User: The target is propionyl-CoA carboxylase from Pseudomonadota: MPGHQRKVGSEWVVQMEGKDYPVVVTPIPGGYSVTHGADRYDLVSDWKFGELVFRGTCNGTPICLQLERIGLLYRVVHFGKQVKATVMTANAARMLALMPKKLPPDLSKFLLSPMPGLLREVSVAAGQQVSAGEKLAVIEAMKMENVLKAELDCKVKKIVATPGESLSVDQVIIEFE

The starting design is a 68-residue minibinder: SFLALFGAPVNGPDAELEEEYDRRFTAIFNRYMRRVREAGGYSEAAERRFLAELEQMMDRLEEIARRQ

A model of the two together, with the target as the first chain:
């Protein structure tokens, strides 16, 4: 029954470096204990939520961390090493799993650069109807010209990249309708 | 080492901050899901609004924590 139970420990999820770390946080004298699987970290500190610097001990060892919130991410710095992490309650993490996922770019909607290179030409214009196999653009990479062709019959919505521009892998060149 | 940071939100004023987080997050999530239903699926606009509301929530939670 919500609201009638006191939790002894709080369940959180830390997301960092592409991995989720479910943790349980439990009060201890002077701080909190953080458990991840078999690992336990006893944190003692008078740090308050929102302060830039965490000073205290972890399992008795002094630590000093920079904690900067950048939007929804925390940038954590310790002795020049940094990581970005997202912290959420277990409930929030479960709700996020229910959200529609952003799909990868639909290749019927975009012409992407397959490699780093110089955009030599764009062979089509905004509003142009193109057939599958039709030349769309030319990229110079590794002293070779690479002709990019339409995968499907489609209509050009807009030209995103400019001839003469250096392109990265997966950079959008053309958007289709 | 970086897992030690998850005492930080709970090392704030008390467990009531966690409850406030969940209350506010749930409201924001429900608004987002309504917008997604109205749009018929994933919507970049709904996602931008969701993220903006979450940033406002975090600003508010920090303010609450400071006043305790």
């Amino acid at each position: 029954m919500p609201g009638h139970q006191r939790k002894v420990g709080s369940e959180w999820v830390v997301q960092m470096e592409g991995k989720d770390y479910p943790v349980v946080v439990t009060p201890i004298p002077g701080g909190y204990s953080v458990t991840h699987g078999a690992d336990r970290y006893d944190l003692v500190s008078d740090w308050k939520f929102g302060e830039l610097v965490f000073r205290g001990t972890c399992n008795g060892t002094p630590i000093c961390l920079q904690l900067e919130r950048i939007g929804l991410l925390y940038r954590v710095v310790h002795f020049g090493k940094q990581v970005k992490a997202t912290v959420m309650t277990a409930n929030a993490a479960r709700m996020l799993a229910l959200m529609p996922k952003k799909l990868p770019p639909d290749l019927s909607k975009f012409l992407l650069s397959p490699m780093p290179g110089l955009l030599r030409e764009v062979s089509v214009a905004a509003g142009q109807q193109v057939s599958a196999g039709e030349k769309l653009a030319v990229i110079e990479a590794m002293k070779m010209e690479n002709v990019l062709k339409a995968e499907l019959d489609c209509k050009v919505k807009k030209i995103v990249a400019t001839p003469g521009e250096s392109l990265s892998v997966d950079q959008v060149i053309i958007e289709f309708e | 080492s970086f897992l030690a940071l998850f005492g930080a939100p709970v090392n704030g004023p008390d467990a009531e901050l966690e409850e406030e987080y969940d209350r506010r997050f749930t409201a924001i999530f429900n608004r987002y899901m309504r917008r997604v239903r109205e749009a018929g699926g994933y919507s970049e606009a709904a996602e931008r609004r969701f993220l903006a509301e979450l940033e406002q929530m975090m600003d508010r939670l920090e303010e609450i924590a400071r006043r305790q």

Where does it sit?

Model: The binder's first helix lies on a strand surface of the target that includes Trp12, Val14, Leu43 and Val76. Its second and third helices meet the target's helix around Met95 and the loop at Met99, and the third also reaches target Arg69 and Phe49. All structures here, and all verdicts on whether binding rises, falls or holds, are computed rather than measured. Each variant is compared with the template, the best design so far.

User: Binder Tyr21 touches target Met88 and Thr89, and binder Phe29 touches target Met95, Leu98 and Met99. Would Tyr21→Arg with Phe29→Leu disrupt binding?

Model: Yes, predicted binding is severely disrupted, and no reliable pose emerges. Losing two aromatic rings probably undermines the second helix's packing, though either substitution could be responsible.

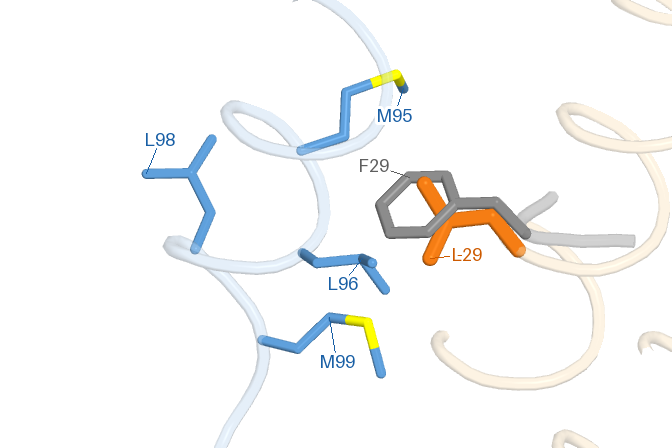
Phe29→Leu beside target Met95, Leu98 and Met99, with the old side chain gray, the new one orange and target residues blue. Here and below, any dashes link polar atoms that lie close in one sampled model; the discussion ignores those that don't recur across predictions.

User: Binder Phe6 contacts target Val14 and Val87, while binder Asp14 and Glu47 have no stable partners. Are Phe6→Val, Asp14→Phe and Glu47→Tyr likely to make the binder stickier?

Model: Yes, it is predicted to be stickier, and this becomes the template. The pose shifts: Val6 meets target Val76 and Ala85, Phe14 meets target Trp12 and Phe49, and Tyr47 meets target Met99. Replacing idle acids with rings plausibly buries more hydrophobic surface, but no single substitution can take the credit.

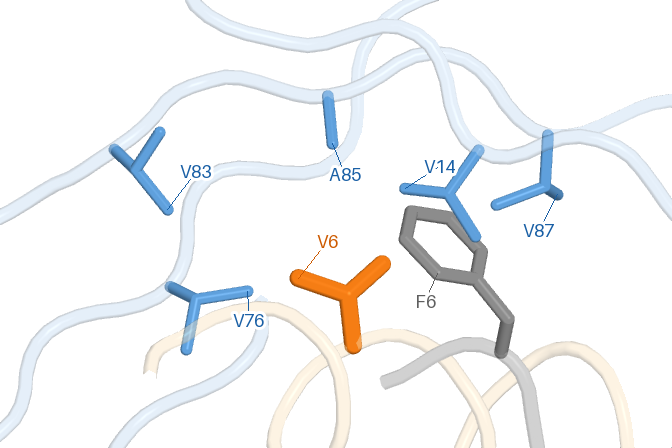
Phe6→Val near target Val14, Val76, Ala85 and Val87, with the old binder laid onto the new pose.

User: Binder Leu5 touches target Leu65 and His78, and binder Ala15 grazes target Ser10, Trp12 and Val25. Would Leu5→Trp with Ala15→Trp make a stronger or weaker candidate?

Model: Neither; predicted binding seems equivalent, so the template stays. Trp5 keeps the same partners, while Trp15 reaches target Lys7, Pro27 and Tyr32 and hydrogen-bonds to Ser10. The added contacts bring no evident gain.

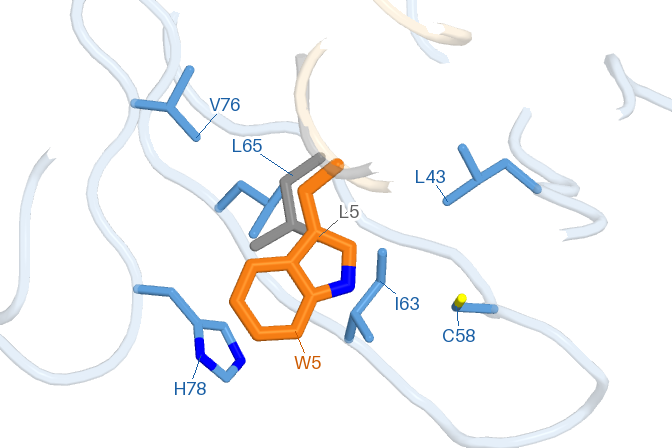
Leu5→Trp near target Ile63, Leu65 and His78.

User: Binder Gly7 scarcely reaches target Val14 and Val34. How does Gly7→Ala compare with the template?

Model: It outperforms the template in predicted affinity and replaces it. The new methyl rests on target Val34, probably filling a small gap, and alanine also suits a helix better than glycine.

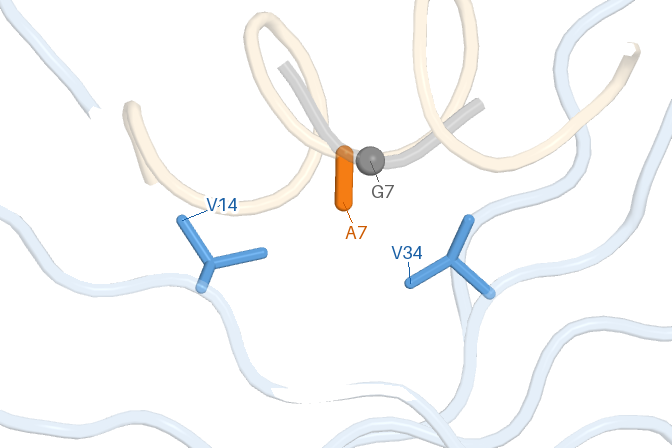
Gly7→Ala beside target Val14 and Val34.

User: Binder Asn11 touches target Trp12, and binder Glu16 brushes target Tyr32. Would Asn11→Val with Glu16→Arg disrupt binding?

Model: No, predicted binding improves, and both are carried forward. Val11 nestles among target Trp12, Val14, Val23, Val25 and Val34, while Arg16 touches target Pro27. That greasy patch should suit valine better than an amide, although the pair is judged together.

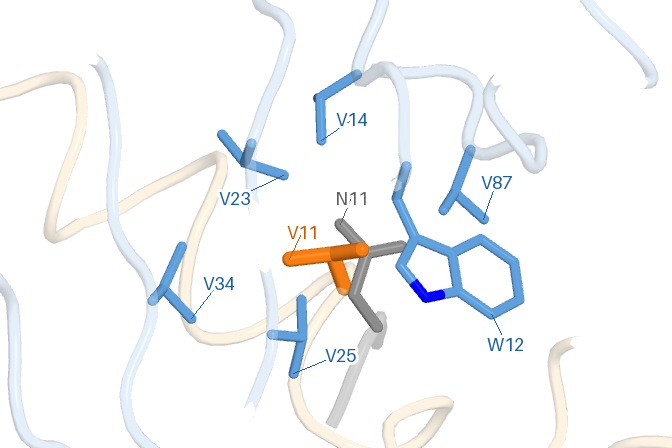
Asn11→Val among target Trp12, Val14, Val23, Val25 and Val34.

User: Binder Glu18 forms a salt bridge with target Lys7, hydrogen-bonds to the Glu11 backbone and touches Ser10 and Trp12. Binder Arg66 rests on target Phe49. Are Glu18→Asp and Arg66→Leu likely to add stickiness?

Model: No, predicted binding is essentially unchanged, and neither is kept. The shorter Asp18 loses both polar bonds but still touches target Ser10 and Trp12. Leu66 retains target Phe49, probably standing in for arginine's hydrocarbon stem.

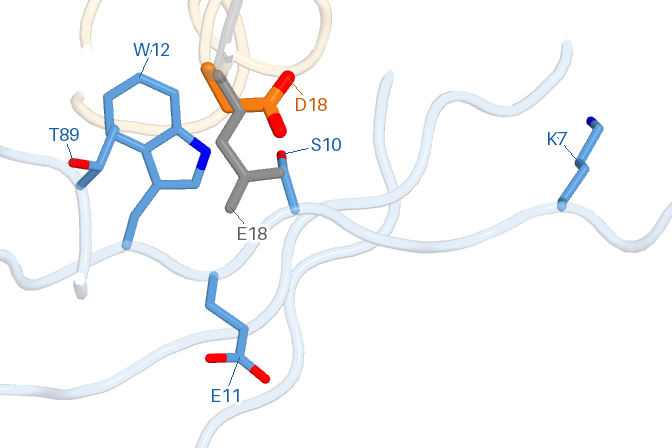
Glu18→Asp near target Lys7, Ser10, Glu11 and Trp12.

User: Binder Ala8 contacts target Val34 and Leu43, and binder Pro13 contacts target Tyr32, Trp47 and Phe49. Is Ala8→Pro with Pro13→Leu stronger or weaker?

Model: Weaker, the predictions suggest. Pro8 keeps its partners, but Leu13 loses target Tyr32, and binder Val11 loses target Val14 and Val34. Adding a proline to the helix or removing one from the loop may distort this stretch.

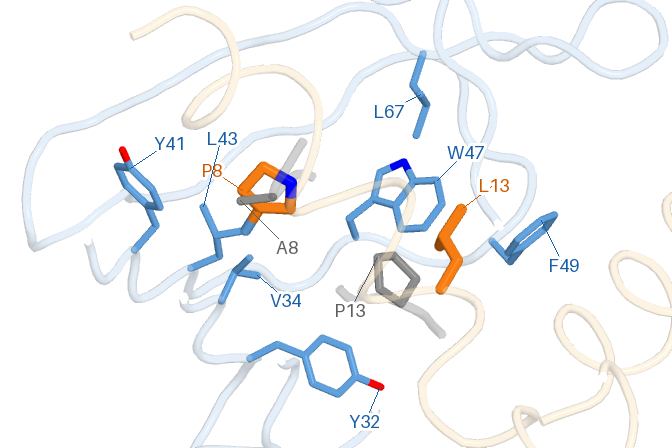
Ala8→Pro and Pro13→Leu near target Tyr32, Val34, Leu43, Trp47 and Phe49.

User: Binder Gly12 has only faint contact with target Val25, Tyr32 and Val34. How does Gly12→Ile compare?

Model: It falls short of the template in predicted affinity. Ile12 reaches target Tyr32, Leu43 and Phe54, but binder Val11 loses target Val14, Val23 and Val34. The bulk seems to lever its neighbour off the surface.

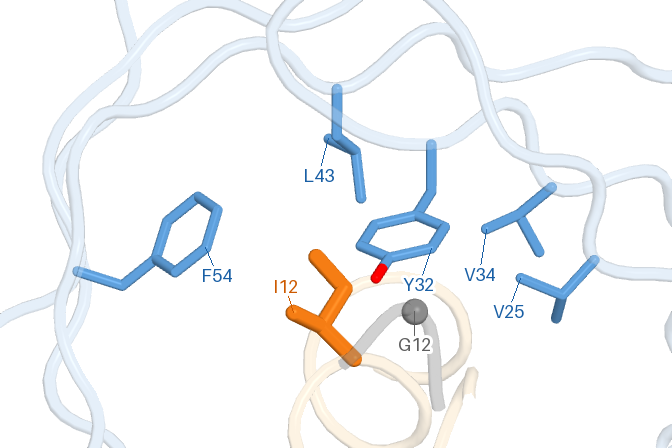
Gly12→Ile among target Val25, Tyr32, Val34, Leu43 and Phe54.

User: Binder Leu51 grazes target Leu72. Would Leu51→Arg disrupt binding?

Model: No, predicted binding looks undisturbed, and the template stays. Arg51 lies against target Leu72, probably at an edge where its charge can remain in water.

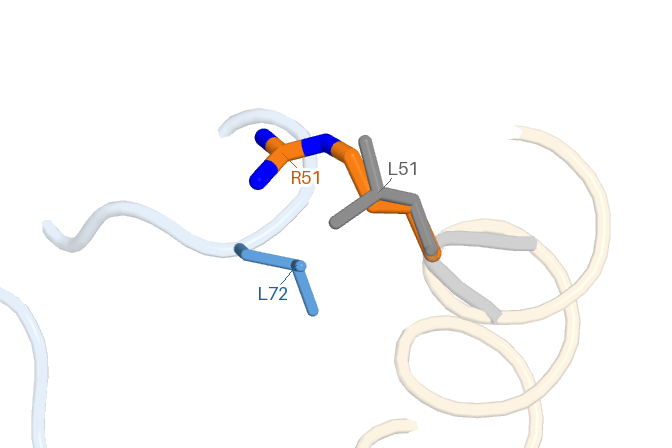
Leu51→Arg beside target Leu72.

User: Binder Val6 now touches target Met16, Val76 and Val83, and binder Arg16 touches target Pro27. Are the reversions Val6→Phe and Arg16→Glu likely to make it stickier?

Model: No, they are predicted to change little and are not kept. Phe6 adds target His78 and Lys81, and Glu16 still meets target Pro27. This hints that the earlier gains owe more to the substitutions accompanying Val6 and Arg16.

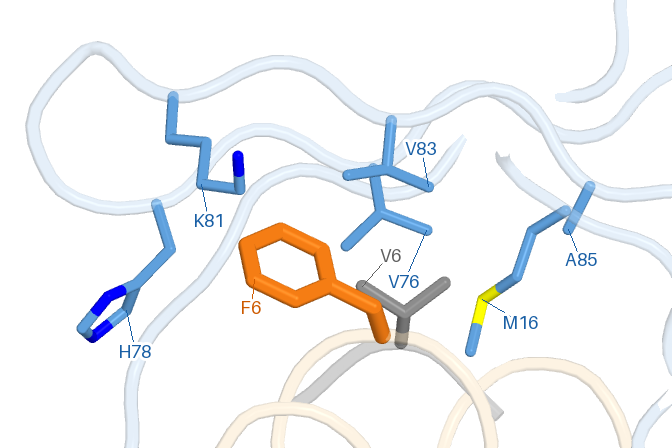
Val6→Phe near target Met16, Val76, His78, Lys81 and Val83.

User: Binder Pro13 sits against target Tyr32, Trp47 and Phe49, and binder Phe25 against target Ala92, Met95 and Leu96. Is Pro13→Lys with Phe25→His a stronger or weaker candidate?

Model: Weaker, according to the modelling. Lys13 hydrogen-bonds to the target's Trp47 backbone but loses Tyr32, His25 loses target Met95, and binder Val11 again sheds contacts. Both put polar groups on hydrophobic surfaces, so either may be costly.

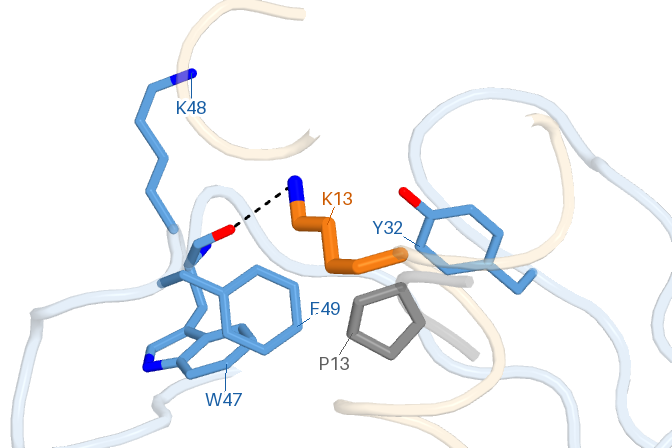
Pro13→Lys near target Tyr32, Trp47 and Phe49.

User: Binder Val10 touches target Tyr74 and Val87. Binder Ala15 touches target Pro27, and its backbone bonds to target Ser10. How does Val10→Met with Ala15→Phe compare?

Model: Its predicted affinity is lower. Met10 keeps the same partners and Phe15 spreads over target Gly9, Ser10, Val25, Pro27 and Tyr32, but binder Pro9 and Val11 lose contacts. The extra bulk may unseat the first helix, though an earlier variant tolerates Trp15, so size there is not clearly to blame.

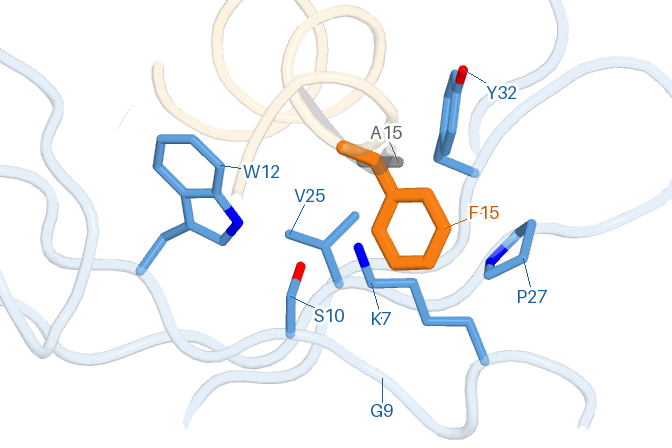
Ala15→Phe near target Ser10, Val25, Pro27 and Tyr32.

User: Binder Glu18 bonds to target Lys7 and Glu11, and binder Leu51 skims target Leu72. Would Glu18→Asp with Leu51→Lys disrupt binding?

Model: No, modelled binding holds, and the template remains. Asp18 again gives up those bonds, while Lys51 leans on target Leu72 as arginine does, consistent with an exposed, tolerant position.

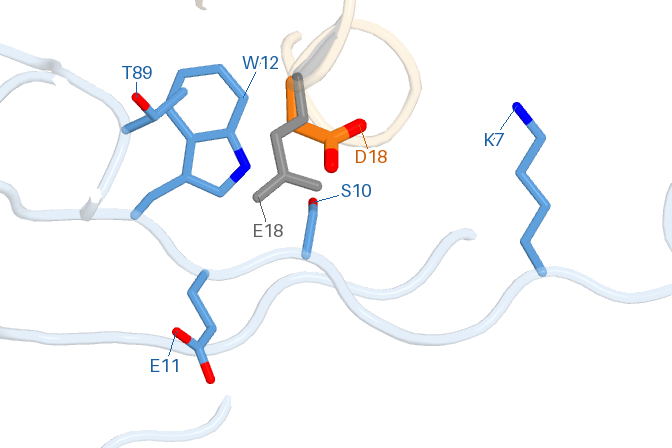
Glu18→Asp beside target Lys7, Ser10, Glu11 and Trp12.

User: Binder Leu3 contacts target Tyr21 and His36. Is Leu3→Phe likely to be stickier?

Model: No, predicted binding stays level, so Leu3 remains. Phe3 keeps both partners and adds target Met16, suggesting that either hydrophobic side chain covers this spot adequately.

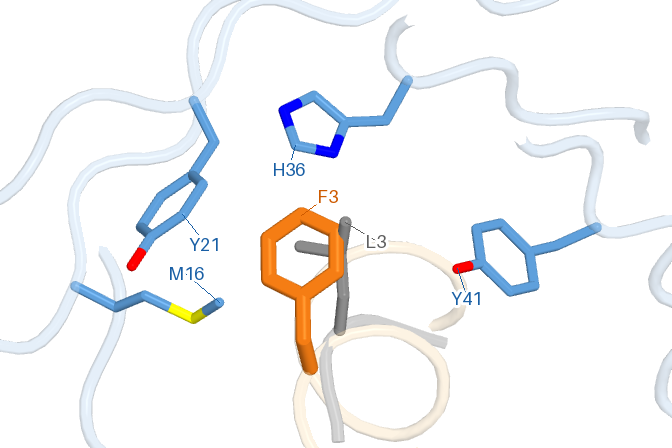
Leu3→Phe near target Met16, Tyr21 and His36.

User: Binder Gly12 just brushes target Val25, Tyr32 and Val34, and binder Ala15 meets target Ser10 and Pro27. Is Gly12→Glu with Ala15→Thr stronger or weaker?

Model: It is expected to bind more weakly. Glu12 touches only target Tyr32, and Thr15 keeps the bond to target Ser10 while trading Pro27 for Val25. Binder Ala7, Ala8 and Pro9 all lose contacts. Crowding at position 12 would fit the isoleucine result, though threonine may contribute.

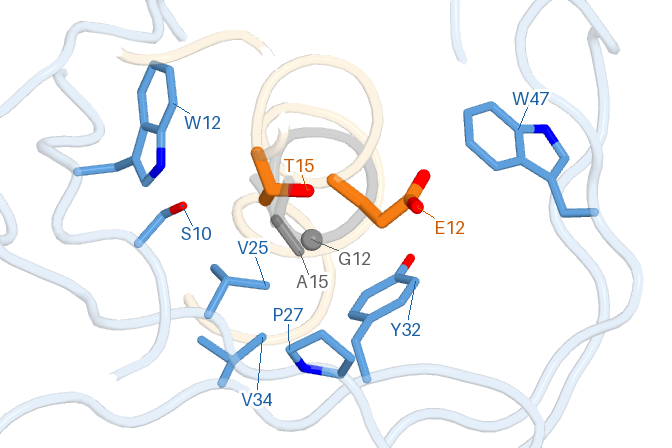
Gly12→Glu and Ala15→Thr near target Ser10, Val25, Pro27 and Tyr32.

User: Binder Tyr42 rests on target Lys101 and Lys102. How does Tyr42→Gln compare?

Model: It closely matches the template in predicted affinity and is not adopted. Gln42 touches target Pro100 and hydrogen-bonds to the Lys102 backbone, perhaps offsetting the lost ring.

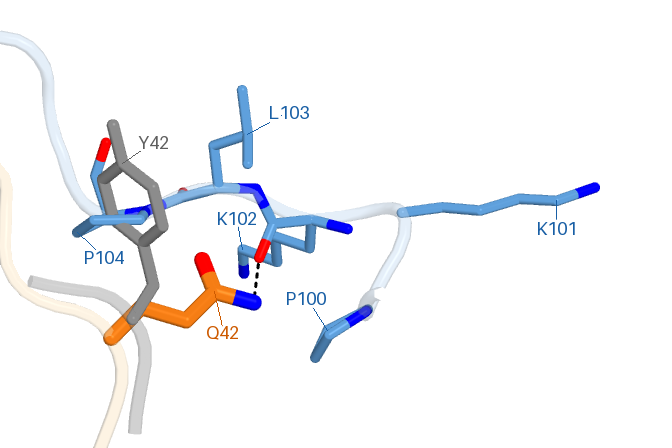
Tyr42→Gln beside target Pro100, Lys101 and Lys102.

User: Would Glu18→Asp alone disrupt binding, given binder Glu18's bonds to target Lys7 and Glu11?

Model: No, predicted binding is preserved, and the template stands. Asp18 keeps only its contacts with target Ser10 and Trp12. The lost bonds therefore seem to contribute little, perhaps because water competes for them.

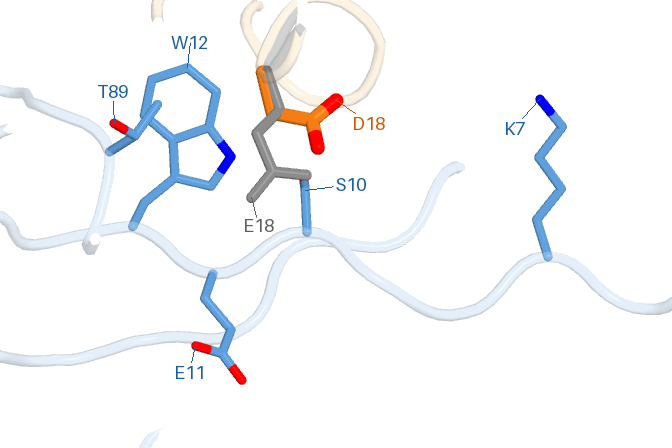
Glu18→Asp near target Lys7, Ser10, Glu11 and Trp12.

User: Which design is best overall?

Model: The best combines Phe6→Val, Gly7→Ala, Asn11→Val, Asp14→Phe, Glu16→Arg and Glu47→Tyr. It has a confidently modelled interface and is predicted to bind far better than the start.

Its sequence is: SFLALVAAPVVGPFARLEEEYDRRFTAIFNRYMRRVREAGGYSEAAYRRFLAELEQMMDRLEEIARRQ

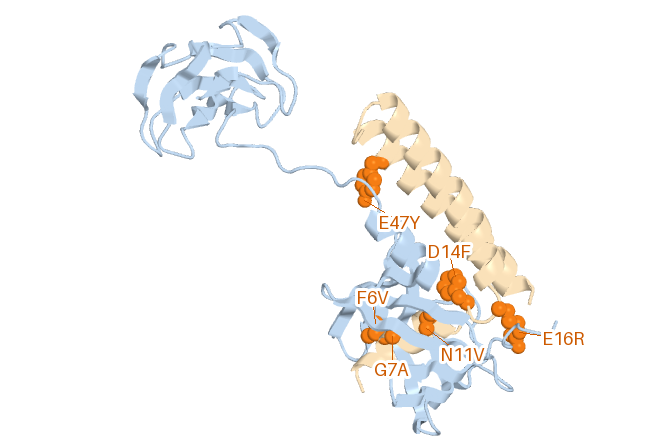
The whole final complex, with the target pale blue, the binder pale orange and side chains that differ from the start as orange spheres.

User: What does this target want from a binder?

Model: The predictions favor close hydrophobic packing on the target's strands: alanine at binder position 7, valine at 11, and glycine at 12 so that Val11 stays seated. They favor keeping binder Pro13 and Phe14 against the target's aromatic residues, and rings at binder positions 21, 25, 29 and 47 along the target's Met88 to Met99 stretch. Apart from Ala7 and Gly12, that evidence comes from combined substitutions.

Binder positions 3 and 6 accept aliphatic or aromatic side chains, and 16, 18, 42 and 51 appear tolerant. The predictions argue against bulk at 12, moving prolines around the first helix, and stripping rings from the second. New contacts offer little when they come at the expense of the first helix's snug fit.